# Recognition of a Bacteroidota copper chaperone by an antibody Fv

The target was a copper chaperone from Bacteroidota, possibly a single domain of the full protein.

Target sequence: MKKLIGLMALILFPFLGSAKADMDTLVFKVSGNCEMCKERIEDALDVKGVKTADWNQKTKMITVVYDKSKITEDKIHELITKAGYETSKKAADQDAYKELPGCCQYDQTQHKPKKSEAKP

Starting heavy-chain (HC) and light-chain (LC) variable domains: VH: QVQLQQSGAELVKPGASVKLSCKASGYTFDSSWIQWVKQRPGQGLEWIGEISQENENENYNQKFKGKATLTVDTSSSTAYMQLSSLTSEDSAVYYCANPSDYILYWGQGTTLTVSS VL: DVVMTQTPLSLPVSLGDQASISCRSSQSVRLSYGRMPRHWYLQKPGQSPKLLIYKTDKIHSGVPDRFSGSGSGTDFTLKISRVEAEDLGVYFCSQFFKMPITFGGGTKLEIK

Predicted structure:
Amino acid sequence: MKKLIGLMALILFPFLGSAKADMDTLVFKVSGNCEMCKERIEDALDVKGVKTADWNQKTKMITVVYDKSKITEDKIHELITKAGYETSKKAADQDAYKELPGCCQYDQTQHKPKKSEAKP
Amino acid sequence: QVQLQQSGAELVKPGASVKLSCKASGYTFDSSWIQWVKQRPGQGLEWIGEISQENENENYNQKFKGKATLTVDTSSSTAYMQLSSLTSEDSAVYYCANPSDYILYWGQGTTLTVSS
Amino acid sequence: DVVMTQTPLSLPVSLGDQASISCRSSQSVRLSYGRMPRHWYLQKPGQSPKLLIYKTDKIHSGVPDRFSGSGSGTDFTLKISRVEAEDLGVYFCSQFFKMPITFGGGTKLEIK
Repeated sequence: MKKLIGLMALILFPFLGSAKADMDTLVFKVSGNCEMCKERIEDALDVKGVKTADWNQKTKMITVVYDKSKITEDKIHELITKAGYETSKKAADQDAYKELPGCCQYDQTQHKPKKSEAKP
Repeated sequence: QVQLQQSGAELVKPGASVKLSCKASGYTFDSSWIQWVKQRPGQGLEWIGEISQENENENYNQKFKGKATLTVDTSSSTAYMQLSSLTSEDSAVYYCANPSDYILYWGQGTTLTVSS
Repeated sequence: DVVMTQTPLSLPVSLGDQASISCRSSQSVRLSYGRMPRHWYLQKPGQSPKLLIYKTDKIHSGVPDRFSGSGSGTDFTLKISRVEAEDLGVYFCSQFFKMPITFGGGTKLEIK
């Protein structure tokens, strides 16, 4: 093995992108129905410290890549719930929920019993 | 190619009730909320409420609670709005429209005239 | 409720003029990457409203490119670079972010 591995090892050192030490990924359930829910959930996480947020309408799972030095997991859940969306960890702010359009109101306990999934 | 066909003009007396209809066509498997909007002559637009053709859930503008009652017949894809205790303030053109996140398709409007 | 204040109420123009219509919301709407649910409609005499601009700055399919939308914070604007006869009518701004849905009072674009 050549001494050039030392230079390549420096290039491959964990801090070359500087992202590995501070970045983490969360995957958790967020209640929601439709593409407008996807937009609102993801917009709630358009803040410093969140690199990406991708909510999947079919699975109800969000994937969040974030910088742990800038934002916490608890704050991420708080931002979503303040937008009116329940997470696996935290109930939605009910004033925010009641201000959502009807297609975004996922809580069946407040409406008639039968519900079909909306198709975007 | 969504089409919303509304019922014809109504002339009614104060104190009566009226039931307006909105038939949706041109889409399949699309569960969508029907919006209702009021427009008085020479005035702006007021959102009345919405109803789901999928599960019949209703949301109302607080201003229209007790005035408007929304229903749907899912088998015919027809939404209804009943207006009760009519006064001259209810004279307006009433639109049905969809979908919820921004209104794209509007019915042609139904003119309601409340006159003694 | 979010109050939408639209100005001017009447906008007389000559054909070919630029036109600008403003709308202000009574509450700040959270800004992100053009996903603000603030929209513009045109209602021609005897017709239903028609969508022109959605989510602040996105031109609906079939709408001429002389129309544009912009905005930040509580303010947003519709512009027409060169007014044509088919553009005459009443323009309404709207917000769908917080229920109830609310509309501006309208701006009548008319020939001077």

The site included a helical stretch bearing Met36, Glu39, Arg40 and Asp43, the following loop at Asp46, and a separate segment around Glu99 to Cys103. Antibody residues carry an HC or LC prefix and target residues do not; numbering runs sequentially along each chain. All structures and binding outcomes were predictions drawn from modeled interfaces, and none was measured.

## 1. HC Asn59Thr

Threonine replaced HC Asn59, a CDR-H2 residue that grazed target Gly102 and Gln105. The variant was predicted to destabilize the complex, and the starting design was retained. No reliable pose emerged, so contacts could not explain the loss.

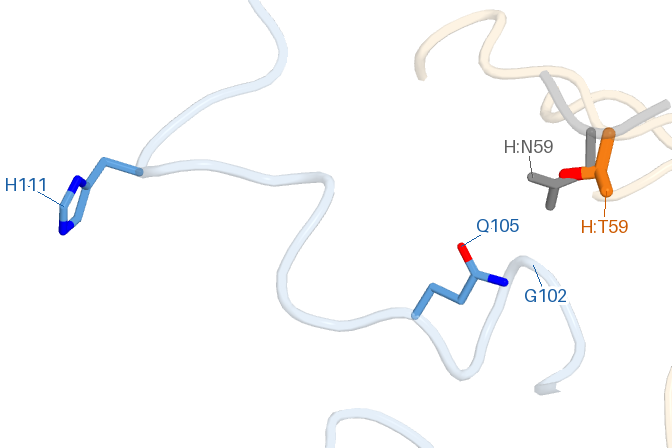
HC Asn59Thr, with the old side chain in gray, the new one in orange, and target Gly102, Gln105 and His111 in blue. Here and below, any dashes link polar atoms that lie close in one sampled model; the text counts only contacts that most of the models share.

## 2. HC Glu54Asp

HC Glu54 in CDR-H2, which had no persistent target contact, was shortened to aspartate. Predicted stability stayed about the same, and glutamate was kept. The aspartate also found no partner, although the pose shifted and LC Phe97 stopped packing against Arg40.

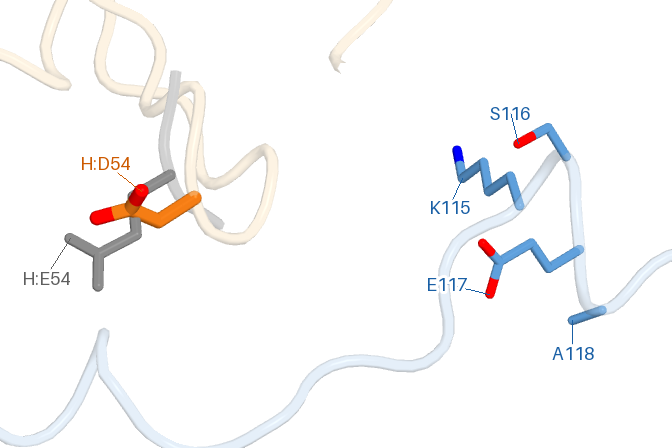
HC Glu54Asp, shown with target Lys115, Ser116, Glu117 and Ala118.

## 3. HC Asp30Glu

In CDR-H1, glutamate replaced HC Asp30, another residue without a regular partner. The replacement was predicted to be neutral and was not adopted. The pose moved, but the longer acid still made no lasting contact.

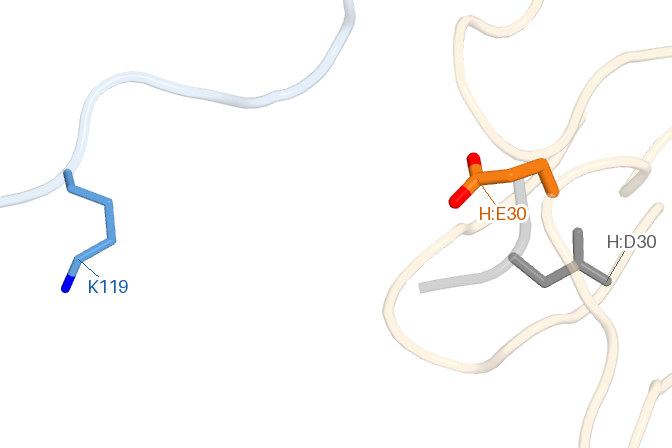
HC Asp30Glu, shown with target Lys119.

## 4. LC Arg35Leu

LC Arg35 in CDR-L1, which did not then engage the target consistently, became leucine. The complex was predicted to be about as stable as before, so arginine stayed. Leucine only brushed Asp43, probably too lightly to matter.

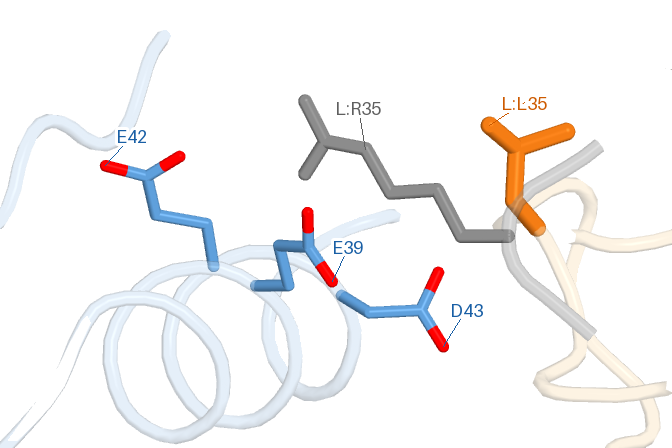
LC Arg35Leu, shown with target Glu39, Glu42 and Asp43.

## 5. LC Gly34Ser

Serine replaced the neighboring LC Gly34, which had no sustained contact with the target. This was predicted to stabilize the complex, and the variant became the best design so far.

The serine made no steady contact itself. Elsewhere, HC Tyr102 gained packing against Met36 and hydrogen bonds to the Met36 backbone and to Arg40. Serine permits fewer backbone conformations than glycine, so it may have acted indirectly, by altering how CDR-L1 seated the antibody.

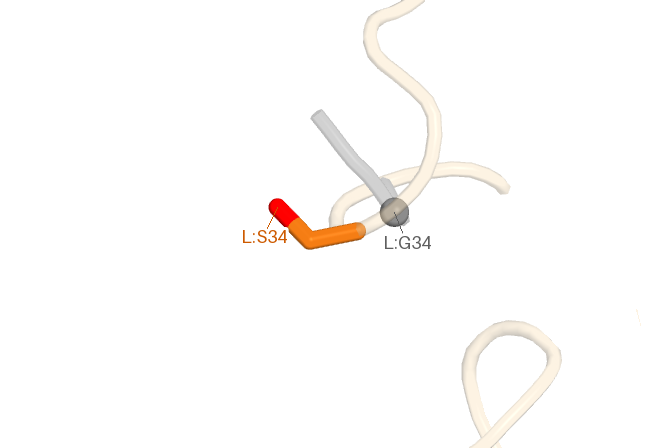
LC Gly34Ser, with no target residue near enough to be drawn.

## 6. LC Phe97Met

Methionine replaced LC Phe97 in CDR-L3, which lay against Arg40 and hydrogen-bonded to it through the antibody backbone. Little changed in predicted stability, and the variant was set aside. Methionine preserved both the packing and the bond, suggesting that an aromatic ring was unnecessary here.

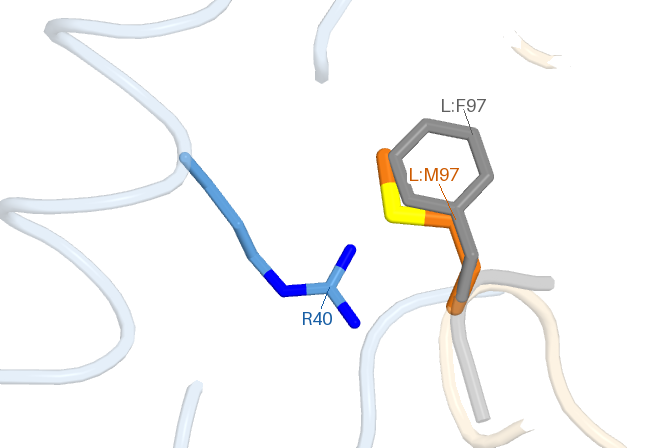
LC Phe97Met, shown with target Arg40.

## 7. LC Arg30Gln and LC Leu31Ser

In CDR-L1, LC Arg30 became glutamine and LC Leu31 became serine; neither original residue had a consistent target contact at this stage. The pair made no appreciable difference to the prediction and was not carried forward. Glutamine remained unengaged and serine barely reached Asp43, so little seemed to have been gained or lost.

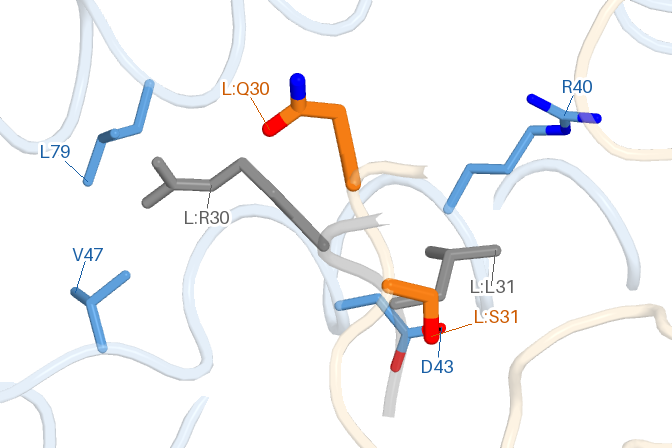
LC Arg30Gln and LC Leu31Ser, shown with target Arg40, Asp43, Val47 and Leu79.

## 8. LC Pro37Tyr and LC Phe97Leu

Tyrosine replaced LC Pro37, an unengaged CDR-L1 residue, while leucine replaced LC Phe97, with its packing and backbone hydrogen bond to Arg40. Together they were predicted to stabilize the complex, and both entered the best design so far.

LC Tyr37 rested against Arg40 and hydrogen-bonded to Asp43. LC Leu97 kept the backbone bond but gave up the packing, and HC Asn57 gained a hydrogen bond to the Gln108 backbone. Tyrosine plausibly suited this helix by offering a ring to the arginine and a hydroxyl to the acid one turn away. Neither replacement was tried alone, however, so the credit belonged to the pair.

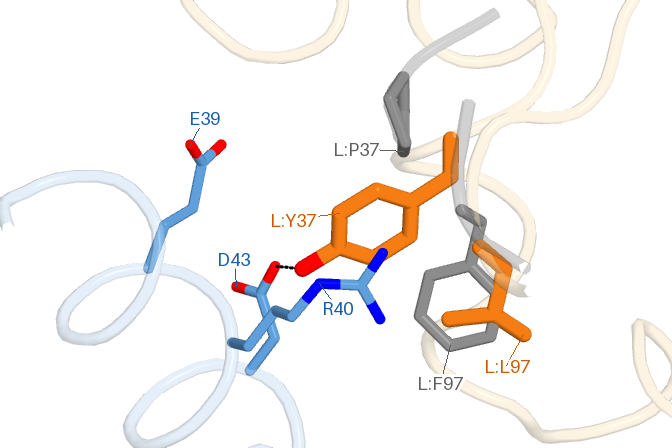
LC Pro37Tyr and LC Phe97Leu, shown with target Glu39, Arg40 and Asp43.

## 9. LC Tyr33Asn

LC Tyr33 in CDR-L1, then packed against Asp43 and Ala44, was changed to asparagine. The replacement was predicted to destabilize the complex severely and was rejected. Asparagine only skimmed Asp46 and Val47. Losing the ring's broad contact with the helix probably outweighed the new packing of LC Leu31 against Ala83.

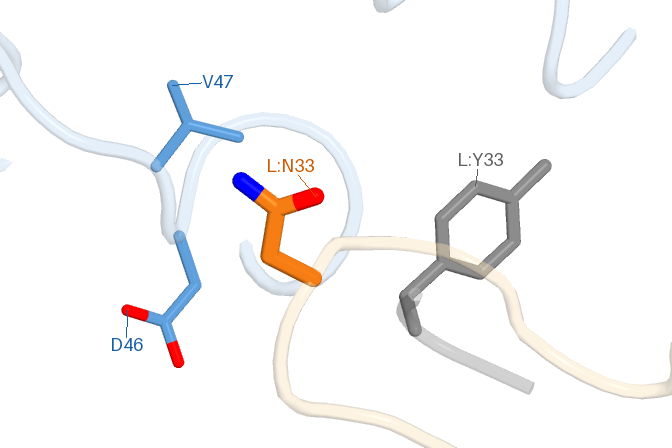
LC Tyr33Asn, with the previous binder overlaid on the new pose, shown with target Asp46 and Val47.

## 10. LC Phe96Val

Valine replaced LC Phe96 in CDR-L3, which touched Pro101 and used its backbone to hydrogen-bond to Arg40. A large destabilization was predicted, and phenylalanine was retained.

The backbone bond survived, but the Pro101 contact did not. HC Tyr102 also lost its hydrogen bond to the Met36 backbone and its packing against Met36 and Glu39, while HC Asp101 came against Met36. Valine was probably too small to fill the ring's space and support the neighboring contacts.

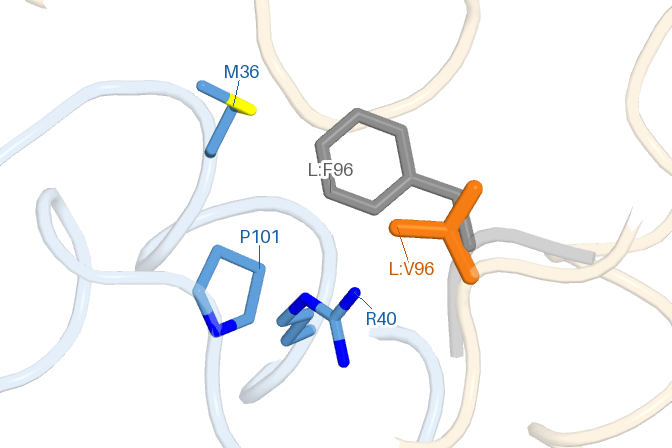
LC Phe96Val, shown with target Met36, Arg40 and Pro101.

## 11. LC Ser32Gly

LC Ser32 in CDR-L1, in marginal contact with Asp46, became glycine. Predicted to stabilize the complex, this variant took over as the best design so far.

LC Gly32 formed a backbone-to-backbone hydrogen bond with Asp43, and LC Tyr33 did likewise with Asp46. Lacking a side chain, glycine can approach closely and adopt unusual backbone angles, which likely let the loop pair with the target's main chain at the end of the helix.

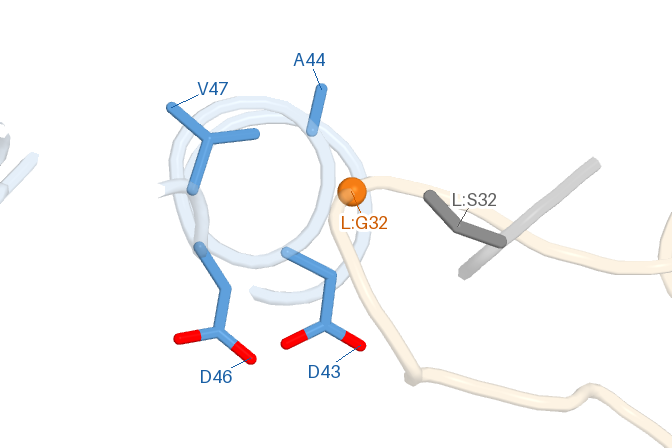
LC Ser32Gly, with the previous binder overlaid on the new pose, shown with target Asp43, Ala44, Asp46 and Val47.

## 12. HC Glu54Ile and HC Asp101Tyr

Isoleucine replaced the unengaged HC Glu54, and tyrosine replaced HC Asp101 in CDR-H3, whose negative charge sat near that of Glu39. Predicted stability was essentially unchanged, and neither was kept. Isoleucine found no steady partner, while tyrosine lay against Glu35. Removing the apparent repulsion might have been expected to help, and the contacts did not explain the lack of gain.

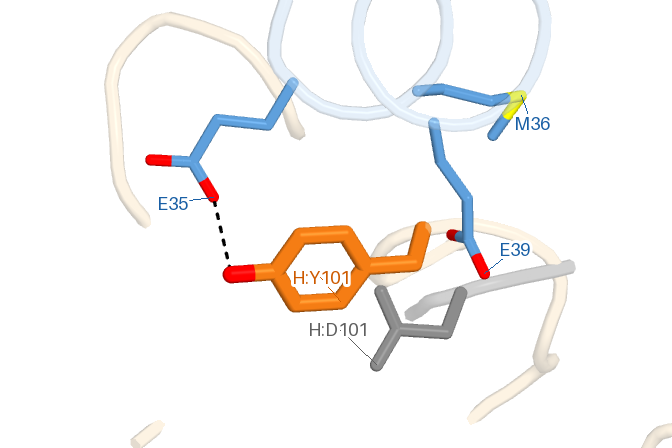
HC Asp101Tyr, shown with target Glu35, Met36 and Glu39.

## 13. LC Leu31Thr

Threonine replaced LC Leu31, which by now packed against Arg40 and Asp43. The variant was predicted to destabilize the complex greatly and was discarded.

Threonine contacted Asp43 and Ala44, but LC Gly32 lost its backbone bond to Asp43. LC Arg35, which had come to engage Asp46, lost its packing and salt bridge there. Leucine had seemed dispensable in variant 7, but in the remodeled loop it apparently held its neighbors in position.

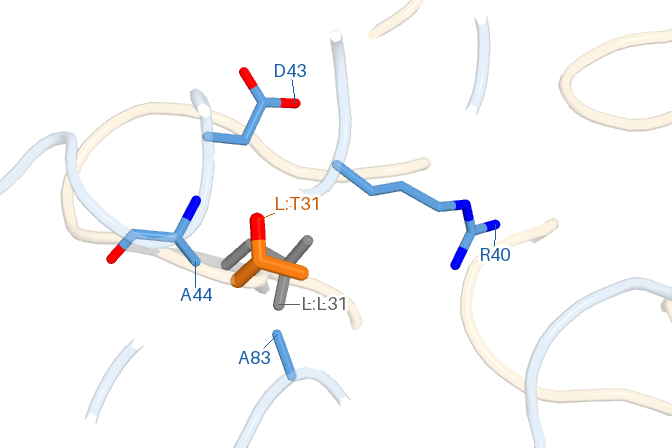
LC Leu31Thr, shown with target Arg40, Asp43, Ala44 and Ala83.

## 14. LC Leu31Val and LC Tyr37Arg

LC Leu31, lying against Arg40 and Asp43, became valine, and LC Tyr37, hydrogen-bonded to Asp43, became arginine. The complex was predicted to be far less stable, so the best design so far stood.

Valine made no lasting contact. LC Arg37 formed a salt bridge with Asp43 but also lay against the positively charged Arg40. Again, the LC Gly32 bond to Asp43 and the LC Arg35 contacts with Asp46 disappeared. The resemblance to variant 13 pointed toward the shorter, β-branched residue at LC position 31, although its effect could not be separated from charge repulsion.

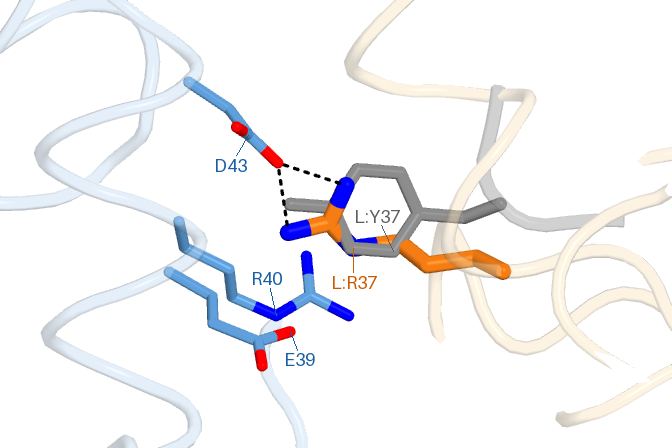
LC Tyr37Arg, shown with target Glu39, Arg40 and Asp43.

## 15. LC Tyr33Asn

Asparagine again replaced LC Tyr33, which now met the target through a backbone-to-backbone hydrogen bond with Asp46. The replacement was predicted to leave stability about where it was, and tyrosine stayed.

The pose shifted, but asparagine kept the bond and packed against Val47. This design differed from variant 9 only by LC Ser32Gly. Glycine had apparently transferred the role of LC position 33 from its ring to its backbone, which asparagine could also supply.

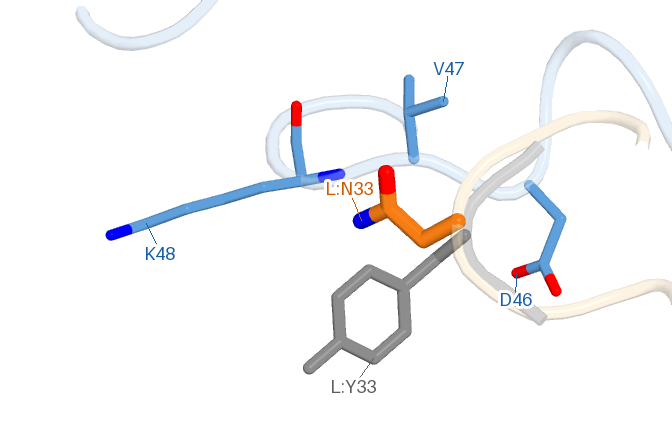
LC Tyr33Asn, shown with target Asp46, Val47 and Lys48.

## The final design and the target's preferences

The best design overall was variant 11, carrying LC Ser32Gly, LC Gly34Ser, LC Pro37Tyr and LC Phe97Leu. Together these were predicted to stabilize the complex greatly relative to the start, and the interface was modeled with confidence.

Final sequences: VH: QVQLQQSGAELVKPGASVKLSCKASGYTFDSSWIQWVKQRPGQGLEWIGEISQENENENYNQKFKGKATLTVDTSSSTAYMQLSSLTSEDSAVYYCANPSDYILYWGQGTTLTVSS VL: DVVMTQTPLSLPVSLGDQASISCRSSQSVRLGYSRMYRHWYLQKPGQSPKLLIYKTDKIHSGVPDRFSGSGSGTDFTLKISRVEAEDLGVYFCSQFLKMPITFGGGTKLEIK

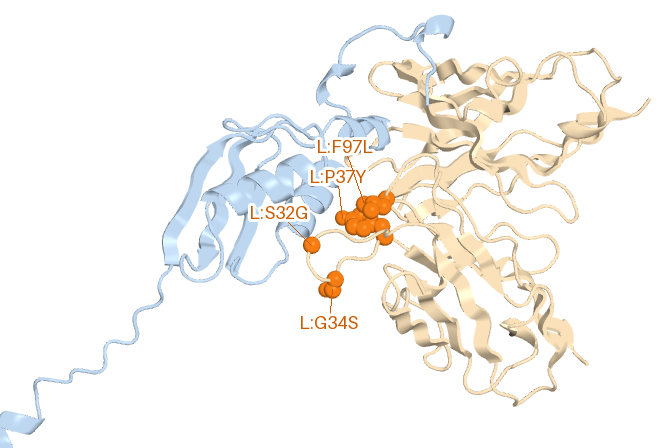
The final complex, with the target in pale blue, the binder in pale orange, and side chains differing from the start as orange spheres.

The predictions favored a CDR-L1 fitted closely around Arg40, Asp43 and Asp46. That meant leucine at LC 31 for packing, glycine at LC 32 for backbone pairing, and serine at LC 34, perhaps for loop shape. A hydrogen-bonding tyrosine at LC 37 was favored in combination with leucine at LC 97. The positive charges of LC Arg35 and LC Lys55 complemented the acidic patch of Glu39, Asp43 and Asp46.

In CDR-L3, the predictions favored the large ring of LC Phe96, which finally rested against Met36. LC Leu97 offered its backbone to Arg40, while LC Met99 paired with the Glu99 backbone and packed along Glu99 to Pro101. HC Trp33 covered Gly102 and Cys103, and the polar HC Glu50 and HC Asn57 hydrogen-bonded to the target backbone, although no alternatives to these HC residues were tried.

The predictions disfavored short β-branched residues at LC 96, HC 59 and, in the remodeled loop, LC 31, and possibly also a positive charge beside Arg40. They tolerated asparagine in place of the LC Tyr33 ring only once glycine occupied LC 32.